Mutations in a minibinder designed against a ferritin-like protein from Lactobacillales

Target sequence: MKYTATKETLNQLVADLSQMAMVIHQTHWYMRGTNFLKLHPLMDDLMDEINDQLDVISERLLALDGHPFSTLAEMAANTKIKDWPGNFDKTTPERLAHLVDGYRYLAALYQHGIEVSDTEKDYSTQDIFIGFKTAIEKKIWMLQAELDQAPEIDA

Starting binder sequence: GDSDDPNSFDGQFKAMYAPMYEALLAKRRAYLAEALARRAAGEDDEDIRDDIANAEESIRILLRIMSQ

Predicted structure:
Amino acid sequence: MKYTATKETLNQLVADLSQMAMVIHQTHWYMRGTNFLKLHPLMDDLMDEINDQLDVISERLLALDGHPFSTLAEMAANTKIKDWPGNFDKTTPERLAHLVDGYRYLAALYQHGIEVSDTEKDYSTQDIFIGFKTAIEKKIWMLQAELDQAPEIDA
Amino acid sequence: GDSDDPNSFDGQFKAMYAPMYEALLAKRRAYLAEALARRAAGEDDEDIRDDIANAEESIRILLRIMSQ
């Protein structure tokens, strides 16, 4: 079987991108406070980007004869992004920091994908991982700037 | 777009990653050249043909990314 570790990483991304989309939906639904009129519509853009990544990742896995997770039960069973129940008690900065945590996890998973696809010589999948990792790092930079903090993406 | 303006957010972000993409493209071209030489020397099986096709697709993807 070619690309075994790359395909495992693609499918882990299927689960984790699915959960991240729900985290962004929750932020969109529960957010209140200062800058709501600007930040609330930003959540739509973030959701769109995550869903676009999910589409590309699942289609690449299919192109490699993989079997993407495709039910809510499969996503819940496999995601490493923990449930964070929604409520109105969180501040906007706390919600943005939580999004950054999810994005940092995704960046690390994409980096793992870069490493395993390098070993397996699946360079076209590796390019997808590199591109999406840089897109994730751009979101970390944007959200950290909103929090008045450094991006810290060069670790 | 704004990525062409080096003082914009998108331009700063593009400048930060441009050297990485250039280095990666150079690695892929070297890898493709090596794979083509191996095939020319007699290693002409399904694995080398897959490696060549994958490397060629990677180069097309990287050039598209770098042109944005």
């Amino acid at each position: 079987m070619k690309y075994t570790a790359t395909k495992e990483t693609l499918n882990q991304l299927v689960a984790d991108l699915s959960q991240m989309a729900m985290v962004i939906h929750q932020t969109h639904w529960y957010m209140r406070g200062t800058n709501f009129l600007k930040l609330h519509p930003l959540m739509d853009d973030l959701m769109d980007e995550i869903n676009d990544q999910l589409d590309v990742i699942s289609e690449r896995l299919l192109a490699l004869d993989g079997h993407p997770f495709s039910t809510l039960a499969e996503m819940a069973a496999n995601t490493k992004i923990k449930d964070w129940p929604g409520n109105f008690d969180k501040t906007t900065p706390e919600r943005l920091a939580h999004l950054v945590d999810g994005y940092r996890y995704l960046a690390a998973l994409y980096q793992h994908g870069i490493e395993v696809s390098d070993t397996e010589k699946d360079y076209s999948t590796q390019d997808i991982f590199i591109g999406f990792k840089t897109a994730i790092e751009k979101k970390i930079w944007m959200l950290q700037a909103e929090l008045d903090q450094a991006p810290e993406i060069d670790a | 777009g704004d990525s062409d303006d080096p003082n914009s957010f998108d331009g700063q972000f593009k400048a930060m990653y441009a050297p990485m993409y250039e280095a990666l493209l150079a690695k892929r071209r070297a890898y493709l050249a090596e794979a083509l030489a191996r095939r020319a020397a007699g290693e002409d099986d399904e694995d080398i043909r897959d490696d060549i096709a994958n490397a060629e697709e990677s180069i097309r993807i990287l050039l598209r990314i770098m042109s944005q």

All structures and effects on binding described here are computed rather than measured, and reflect how a structure prediction model judges each interface.

Round 1 introduces Y17T+L24P into the binder, and predicted binding is much weaker. In the starting design, Y17 lies against target T134 and donates or accepts a hydrogen bond at target E137, while L24 only grazes target D127 and I130. The variant cannot be placed reliably on the target. Threonine is probably too short to reach E137, and proline may distort the first helix, but the two effects cannot be separated. The starting design remains the incumbent.

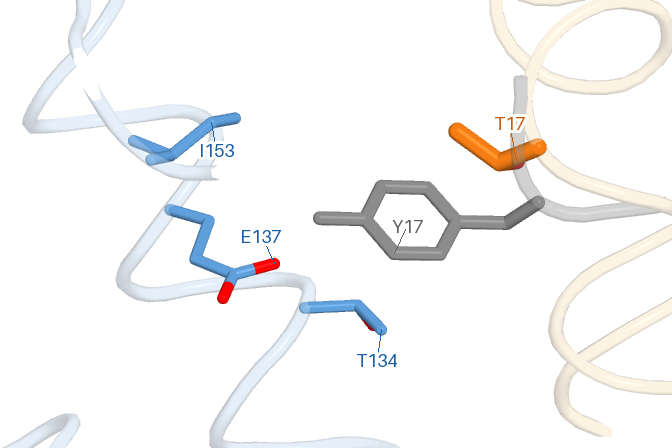
Y17T superposed on the earlier pose near target T134, E137 and I153, with the old side chain gray, the new one orange and target residues blue. Only one of the repeated predictions is pictured each time, with dashes for its possible hydrogen bonds; the discussion ignores those that don't recur across predictions.

Round 2 tests Y21A+S58G, which is expected to reduce affinity. Binder Y21 covers target I130, and S58, on the second helix, sits against target Y123 and S124 and hydrogen bonds to D127. With both side chains trimmed, the binding mode becomes uncertain. Alanine offers less surface to I130 and glycine tends to loosen a helix, so either could contribute. Neither mutation is kept.

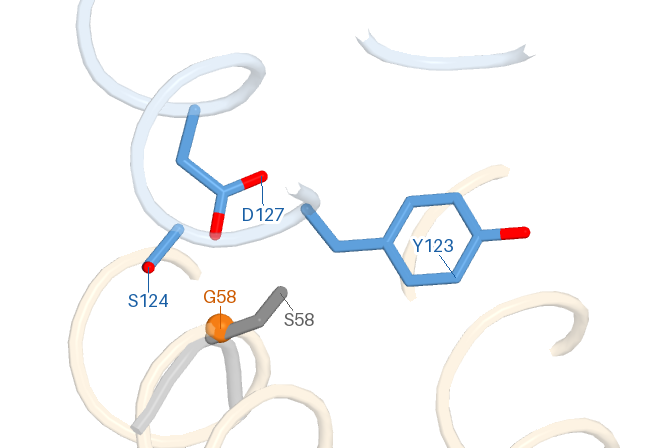
S58G superposed on the earlier pose beside target Y123, S124 and D127.

Round 3 makes S58A, and the result is a better predicted binder. Alanine stays against target Y123 and S124 but gives up the hydrogen bond to D127, and binder M20 also loses its packing with target I130. The contacts alone do not explain the gain. Plausibly, a small, helix-favoring methyl group suits this close approach better than a hydroxyl that must shed water to enter it. The S58A design becomes the incumbent.

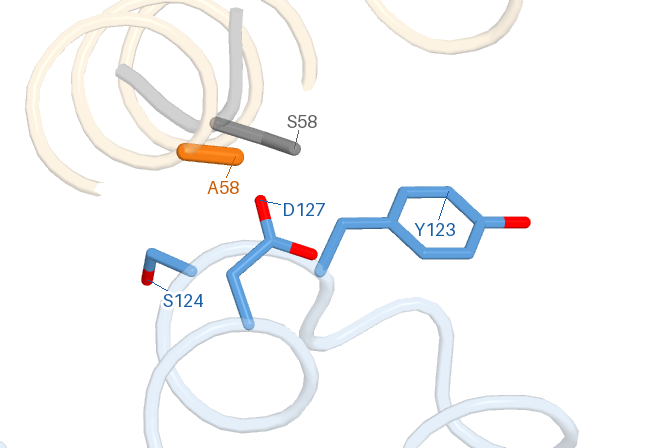
S58A with target Y123, S124 and D127.

In round 4, A58F is predicted to be severely damaging. Where alanine fits against target Y123 and S124, phenylalanine leaves the model without a dependable arrangement of the two chains. The likely reason is that the second helix passes too close to the target to admit a ring. Alanine is retained.

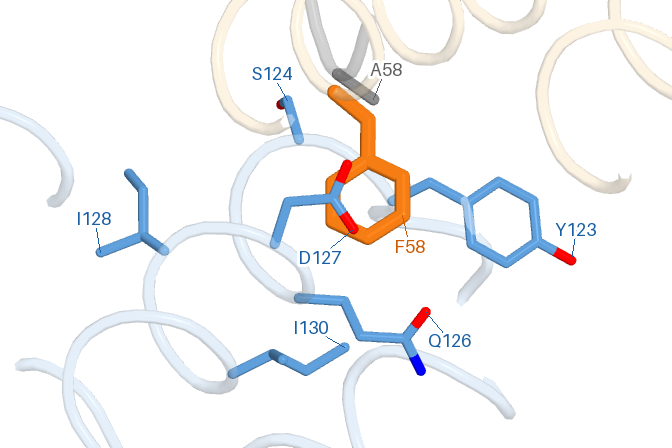
A58F superposed on the earlier pose among target Y123, S124, Q126, D127, I128 and I130.

Round 5 brings F13V, which is expected to reduce affinity sharply. Binder F13, on the first helix, spans target T134, K138 and W141, and no convincing complex is predicted once it is replaced. A short, branched valine presumably cannot cover the surface formed by the threonine, the lysine's aliphatic stem and the indole ring. The incumbent is unchanged.

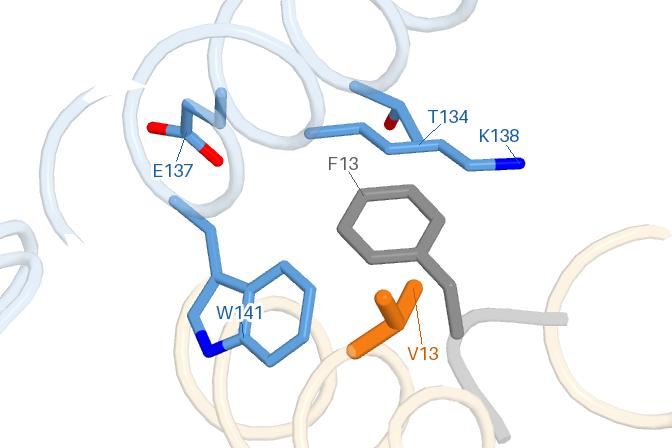
F13V with target T134, E137, K138 and W141.

Round 6 combines N54Q+A58T, giving a far poorer predicted binder. Binder N54 hydrogen bonds to target D122 and S124 and to the backbone of Y123 and S124, and A58 lies one helical turn away against the same stretch. The variant's position on the target is unresolved. Glutamine's extra methylene could push the amide out of register, and the branched threonine could crowd position 58. Both mutations are discarded.

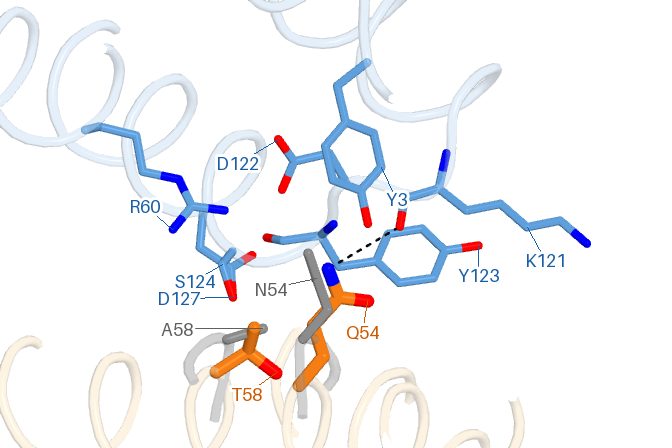
N54Q+A58T with target Y3, R60, K121, D122, Y123, S124 and D127.

With E57H+I65H in round 7, predicted binding is much weaker. In the incumbent's second helix, E57 rests on target S124 and I65 makes only glancing contact with target D127 and G131. The double mutant yields no trustworthy pose. These modest contacts do not account for so large a loss, although two rigid, polar rings may fit poorly along this face. The pair is dropped.

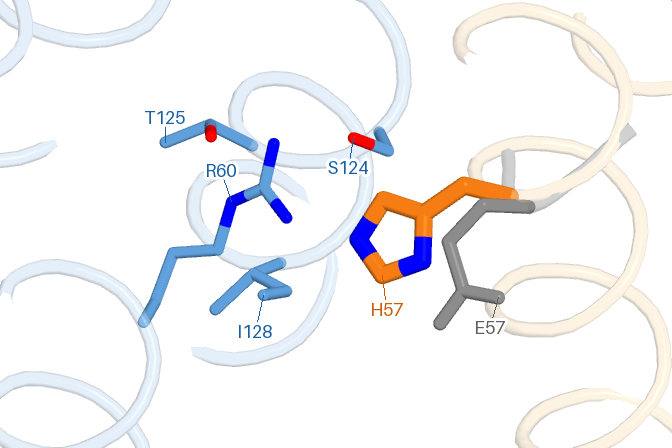
E57H superposed on the earlier pose near target R60, S124, T125 and I128.

Round 8 introduces Y21F, which is predicted to be advantageous. In the incumbent, the binder's tyrosine hydrogen bonds to target T134, whereas phenylalanine packs across target I130, G131 and T134. Removing the hydroxyl appears to let the ring settle onto a largely nonpolar patch, where the absence of a side chain at G131 leaves room. Broader packing seems to outweigh the lost hydrogen bond, and Y21F joins S58A in the incumbent.

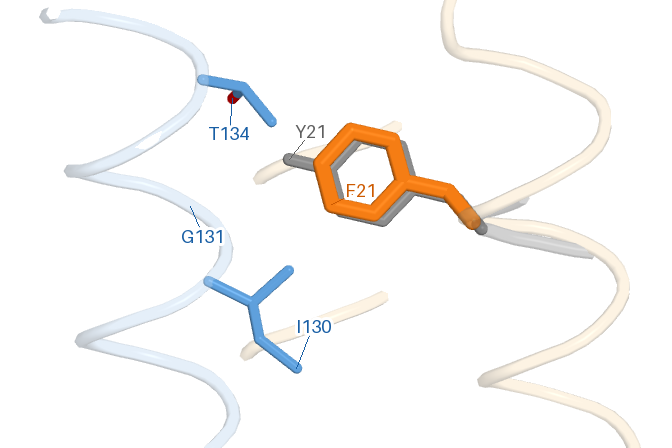
Y21F with target I130, G131 and T134.

Round 9 tests R28Y, and the variant is a much poorer predicted binder. Binder R28, on the first helix, does three jobs: it lies along target Y123, hydrogen bonds to Q126 and forms a salt bridge with D127. With tyrosine there, the model does not settle on a binding mode. A neutral ring cannot supply the charge pairing, which may be central to this site. Arginine stays.

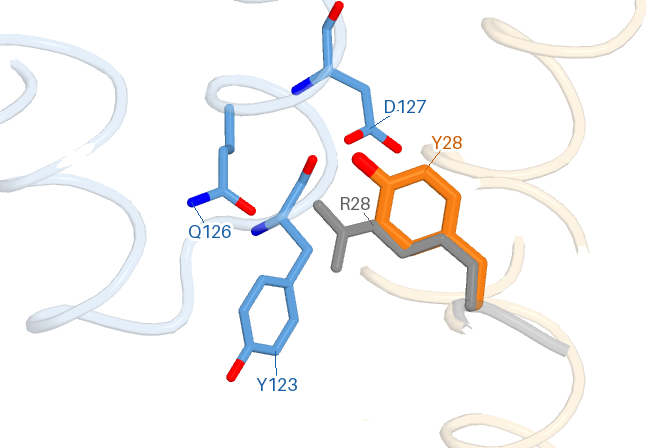
R28Y superposed on the earlier pose beside target Y123, Q126 and D127.

In round 10, F13H is expected to reduce affinity. Histidine preserves the binder's contacts with target T134, K138 and W141 and even adds a hydrogen bond to the T134 backbone. The smaller, more polar ring probably gains less from burial than phenylalanine does, and the new bond does not appear to compensate. Together with the larger loss for valine, this suggests that both ring shape and hydrophobicity matter. F13 is kept.

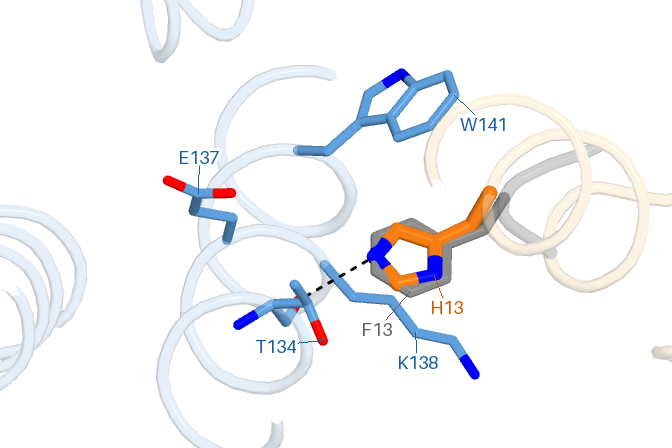
F13H with target T134, E137, K138 and W141.

Round 11 makes R28N, which is predicted to be strongly damaging. Arginine's contacts with target Y123, Q126 and D127 give way to an ill-defined complex. Asparagine can form hydrogen bonds, but it is short and uncharged. Its result and that of tyrosine both point to a need for a long, positively charged side chain. The incumbent stands.

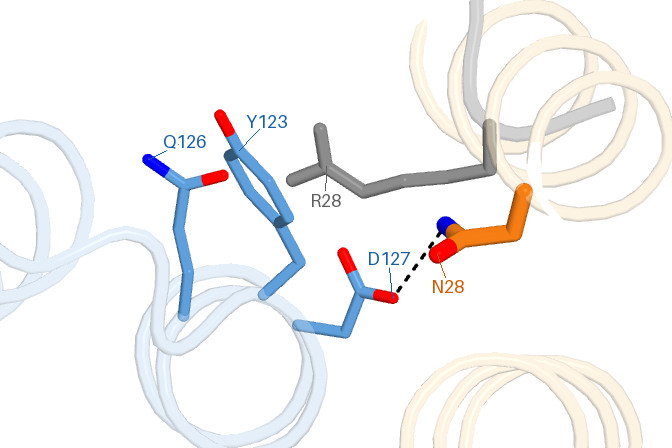
R28N with target Y123, Q126 and D127.

Round 12 pairs D51E+A58L, and predicted binding is far weaker. Binder D51 has no persistent target partner in the incumbent, while A58 is tucked against target Y123 and S124. The variant cannot be docked with confidence. Crowding by leucine would agree with the A58F result, though a contribution from D51E is not excluded. Neither is carried forward.

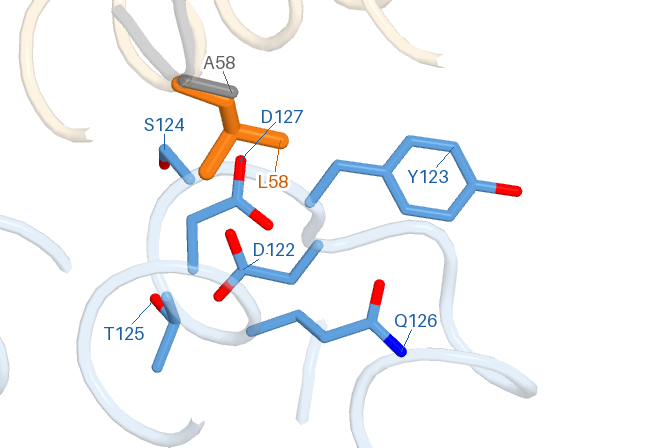
A58L superposed on the earlier pose beside target residues D122 through D127.

Round 13 combines A35L+E57L, which is expected to enhance affinity. Binder position 35 has no lasting contact with the target before or after, and L57 rests on target S124 as the glutamate did. Nearby, the backbones of binder N54 and A58 gain hydrogen bonds to S124, although A58 no longer packs against that residue. Leucine at 57 may help seat the second helix by replacing a charge with nonpolar surface, and L35 may act within the binder, but neither is tested alone. Both enter the incumbent, alongside Y21F and S58A.

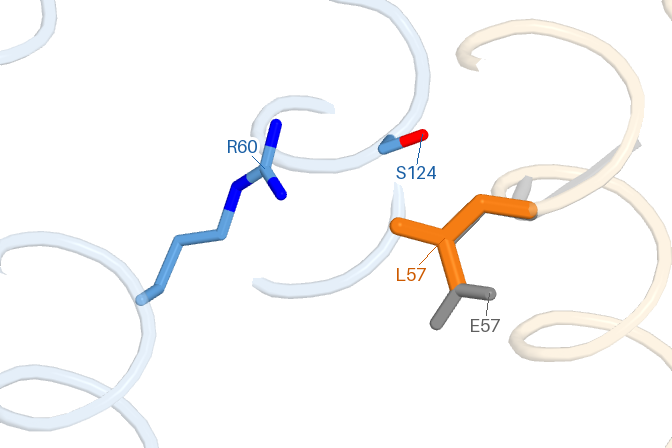
E57L with target R60 and S124.

In round 14, R28Y+D50I is predicted to be highly damaging. Binder Y28 packs against target Y123 and D127 and hydrogen bonds to Q126 and D127, but the salt bridge is gone. Binder I50 likewise exchanges a salt bridge with target K2 for simple packing. Elsewhere, binder K27 gains a salt bridge to target D118 and contact with Y123, and binder Y31 reaches target K121, while binder F21, I61 and L62 lose their packing on target T134, I128 and D127, respectively. The new contacts apparently cannot replace the original charge pairs and packing. This agrees with R28Y alone and leaves the cost of D50I unknown. The variant is set aside.

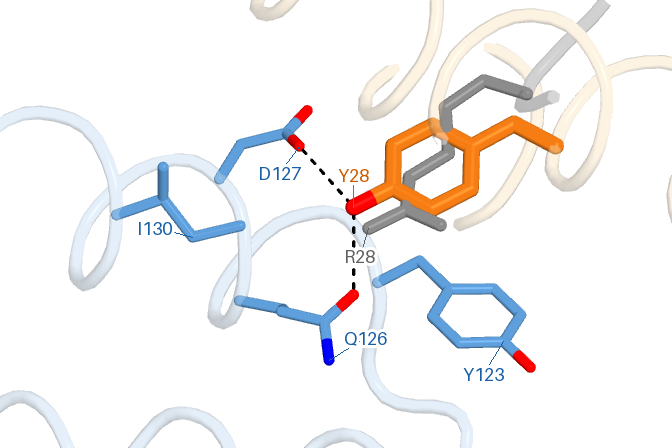
R28Y with target Y123, Q126, D127 and I130.

Round 15 introduces F13I+L57S, producing a much poorer predicted binder. In the incumbent, F13 touches target T134, E137, K138 and W141, and L57 covers target S124. No reliable placement emerges for the variant. Isoleucine is hydrophobic but, like valine, is branched and lacks a flat ring, while serine removes most of the side chain at 57. Either may contribute, and both are rejected.

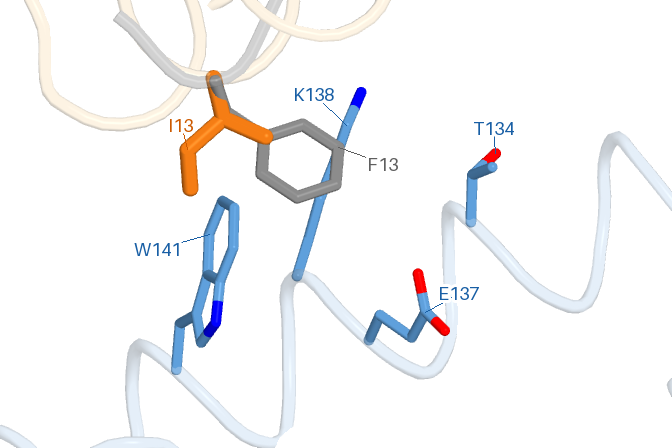
F13I with target T134, E137, K138 and W141.

Round 16 tests M20Q, and predicted binding is weaker. Binder M20 only brushes target I130 and T134, and glutamine keeps no consistent contact with the target. So light a contact explains the loss only in part. Methionine may help shelter the nonpolar patch occupied by its neighbor F21, a role for which an amide is less suited. M20 is retained.

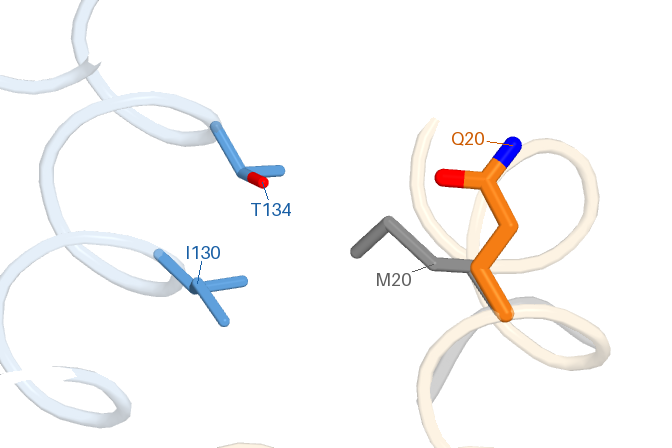
M20Q with target I130 and T134.

In round 17, N54Y+A58M is expected to reduce affinity greatly. Binder N54 now hydrogen bonds to target Y3, D122 and S124 as well as the backbone of Y123 and S124, and A58 abuts Y123. The model finds no credible pose with the larger residues. Tyrosine is unlikely to reproduce the compact amide's network, and methionine probably overfills position 58, although their shares of the loss are unknown. The incumbent is unaffected.

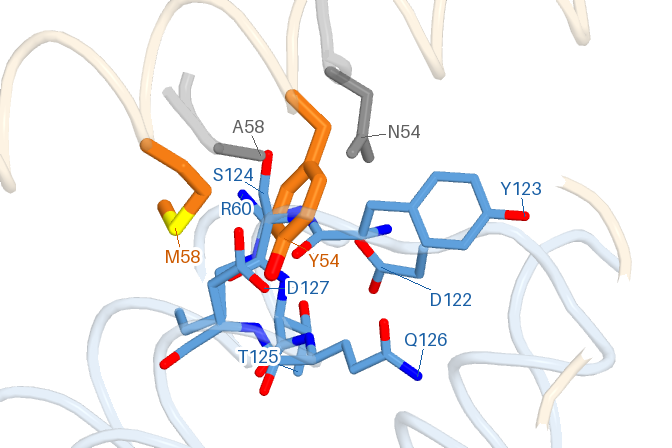
N54Y+A58M superposed on the earlier pose near target R60 and D122 through D127.

Round 18 makes M16W, which is predicted to be tolerated, with essentially no change in binding. Tryptophan at this first-helix position leans on target W141 just as methionine does. The site evidently has room for a larger hydrophobic group, but the added bulk finds no new partner. The incumbent keeps M16.

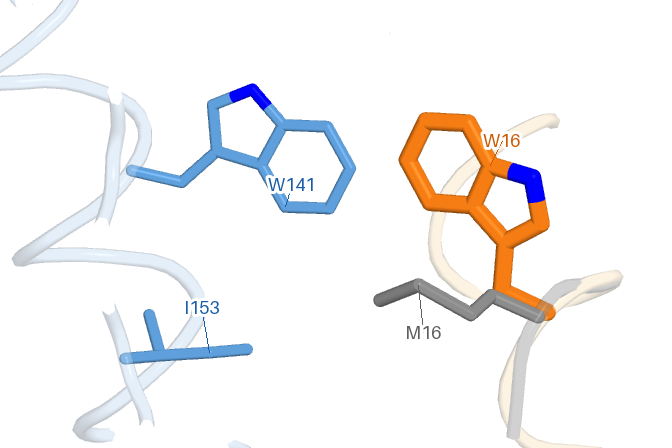
M16W with target W141 and I153.

With F21D in round 19, predicted binding is much weaker. Phenylalanine covers target I130, G131 and T134, whereas aspartate holds no stable contact, and binder L62 also loses its packing on target D127. A short, charged side chain presumably leaves the nonpolar patch uncovered, the converse of the change made by Y21F. F21 stays.

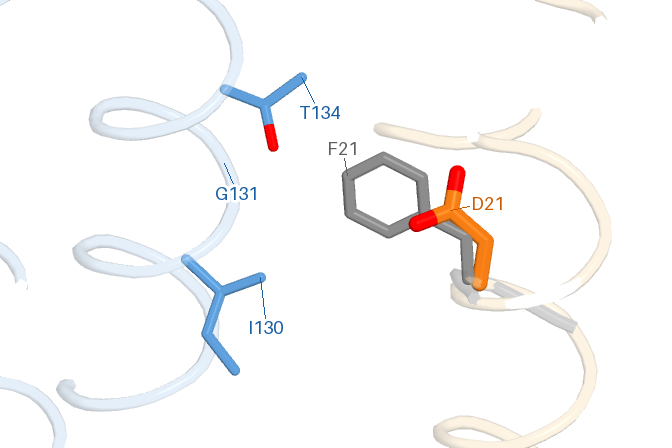
F21D with target I130, G131 and T134.

The best design overall is the incumbent from round 13, which carries Y21F+A35L+E57L+S58A. Its predicted binding is far stronger than that of the starting design, and its interface is modelled with confidence.

Final binder sequence: GDSDDPNSFDGQFKAMYAPMFEALLAKRRAYLAELLARRAAGEDDEDIRDDIANAELAIRILLRIMSQ

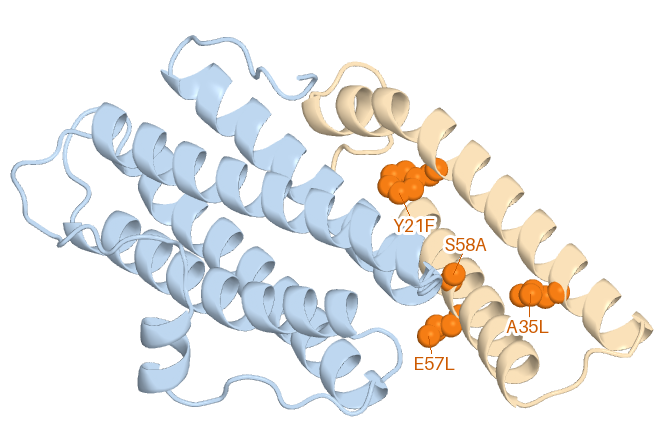
The final complex, with the target pale blue, the binder pale orange and side chains that differ from the start shown as orange spheres.

Against this target, the predictions favor hydrophobic aromatic rings at two binder positions: F13 over target T134, E137, K138 and W141, and F21 over target I130, G131 and T134. Added polarity at either position is disfavored even when it provides a hydrogen bond, as is a small side chain. Methionine is preferred to glutamine at binder position 20, while position 16 accepts either methionine or tryptophan against target W141. Binder F9, D10 and Y17 complete this end of the modelled interface, although none is tested individually.

Around target residues 122 to 127, the predictions favor precise polar contacts and a close fit. Binder position 28 calls for arginine, which engages target Y123, Q126 and D127 together, and neither neutral replacement is a substitute. Binder N54 is best left in its hydrogen-bond network and D50 paired with target K2, with the caveat that both are changed only alongside other mutations. Binder position 58 favors alanine over serine, and every variant with a larger residue there is a much poorer predicted binder. Leucines at binder positions 35 and 57 are favored as a pair. The main things to avoid are bulk at 58, loss of the positive charge at 28, and loss of the nonpolar rings at 13 and 21.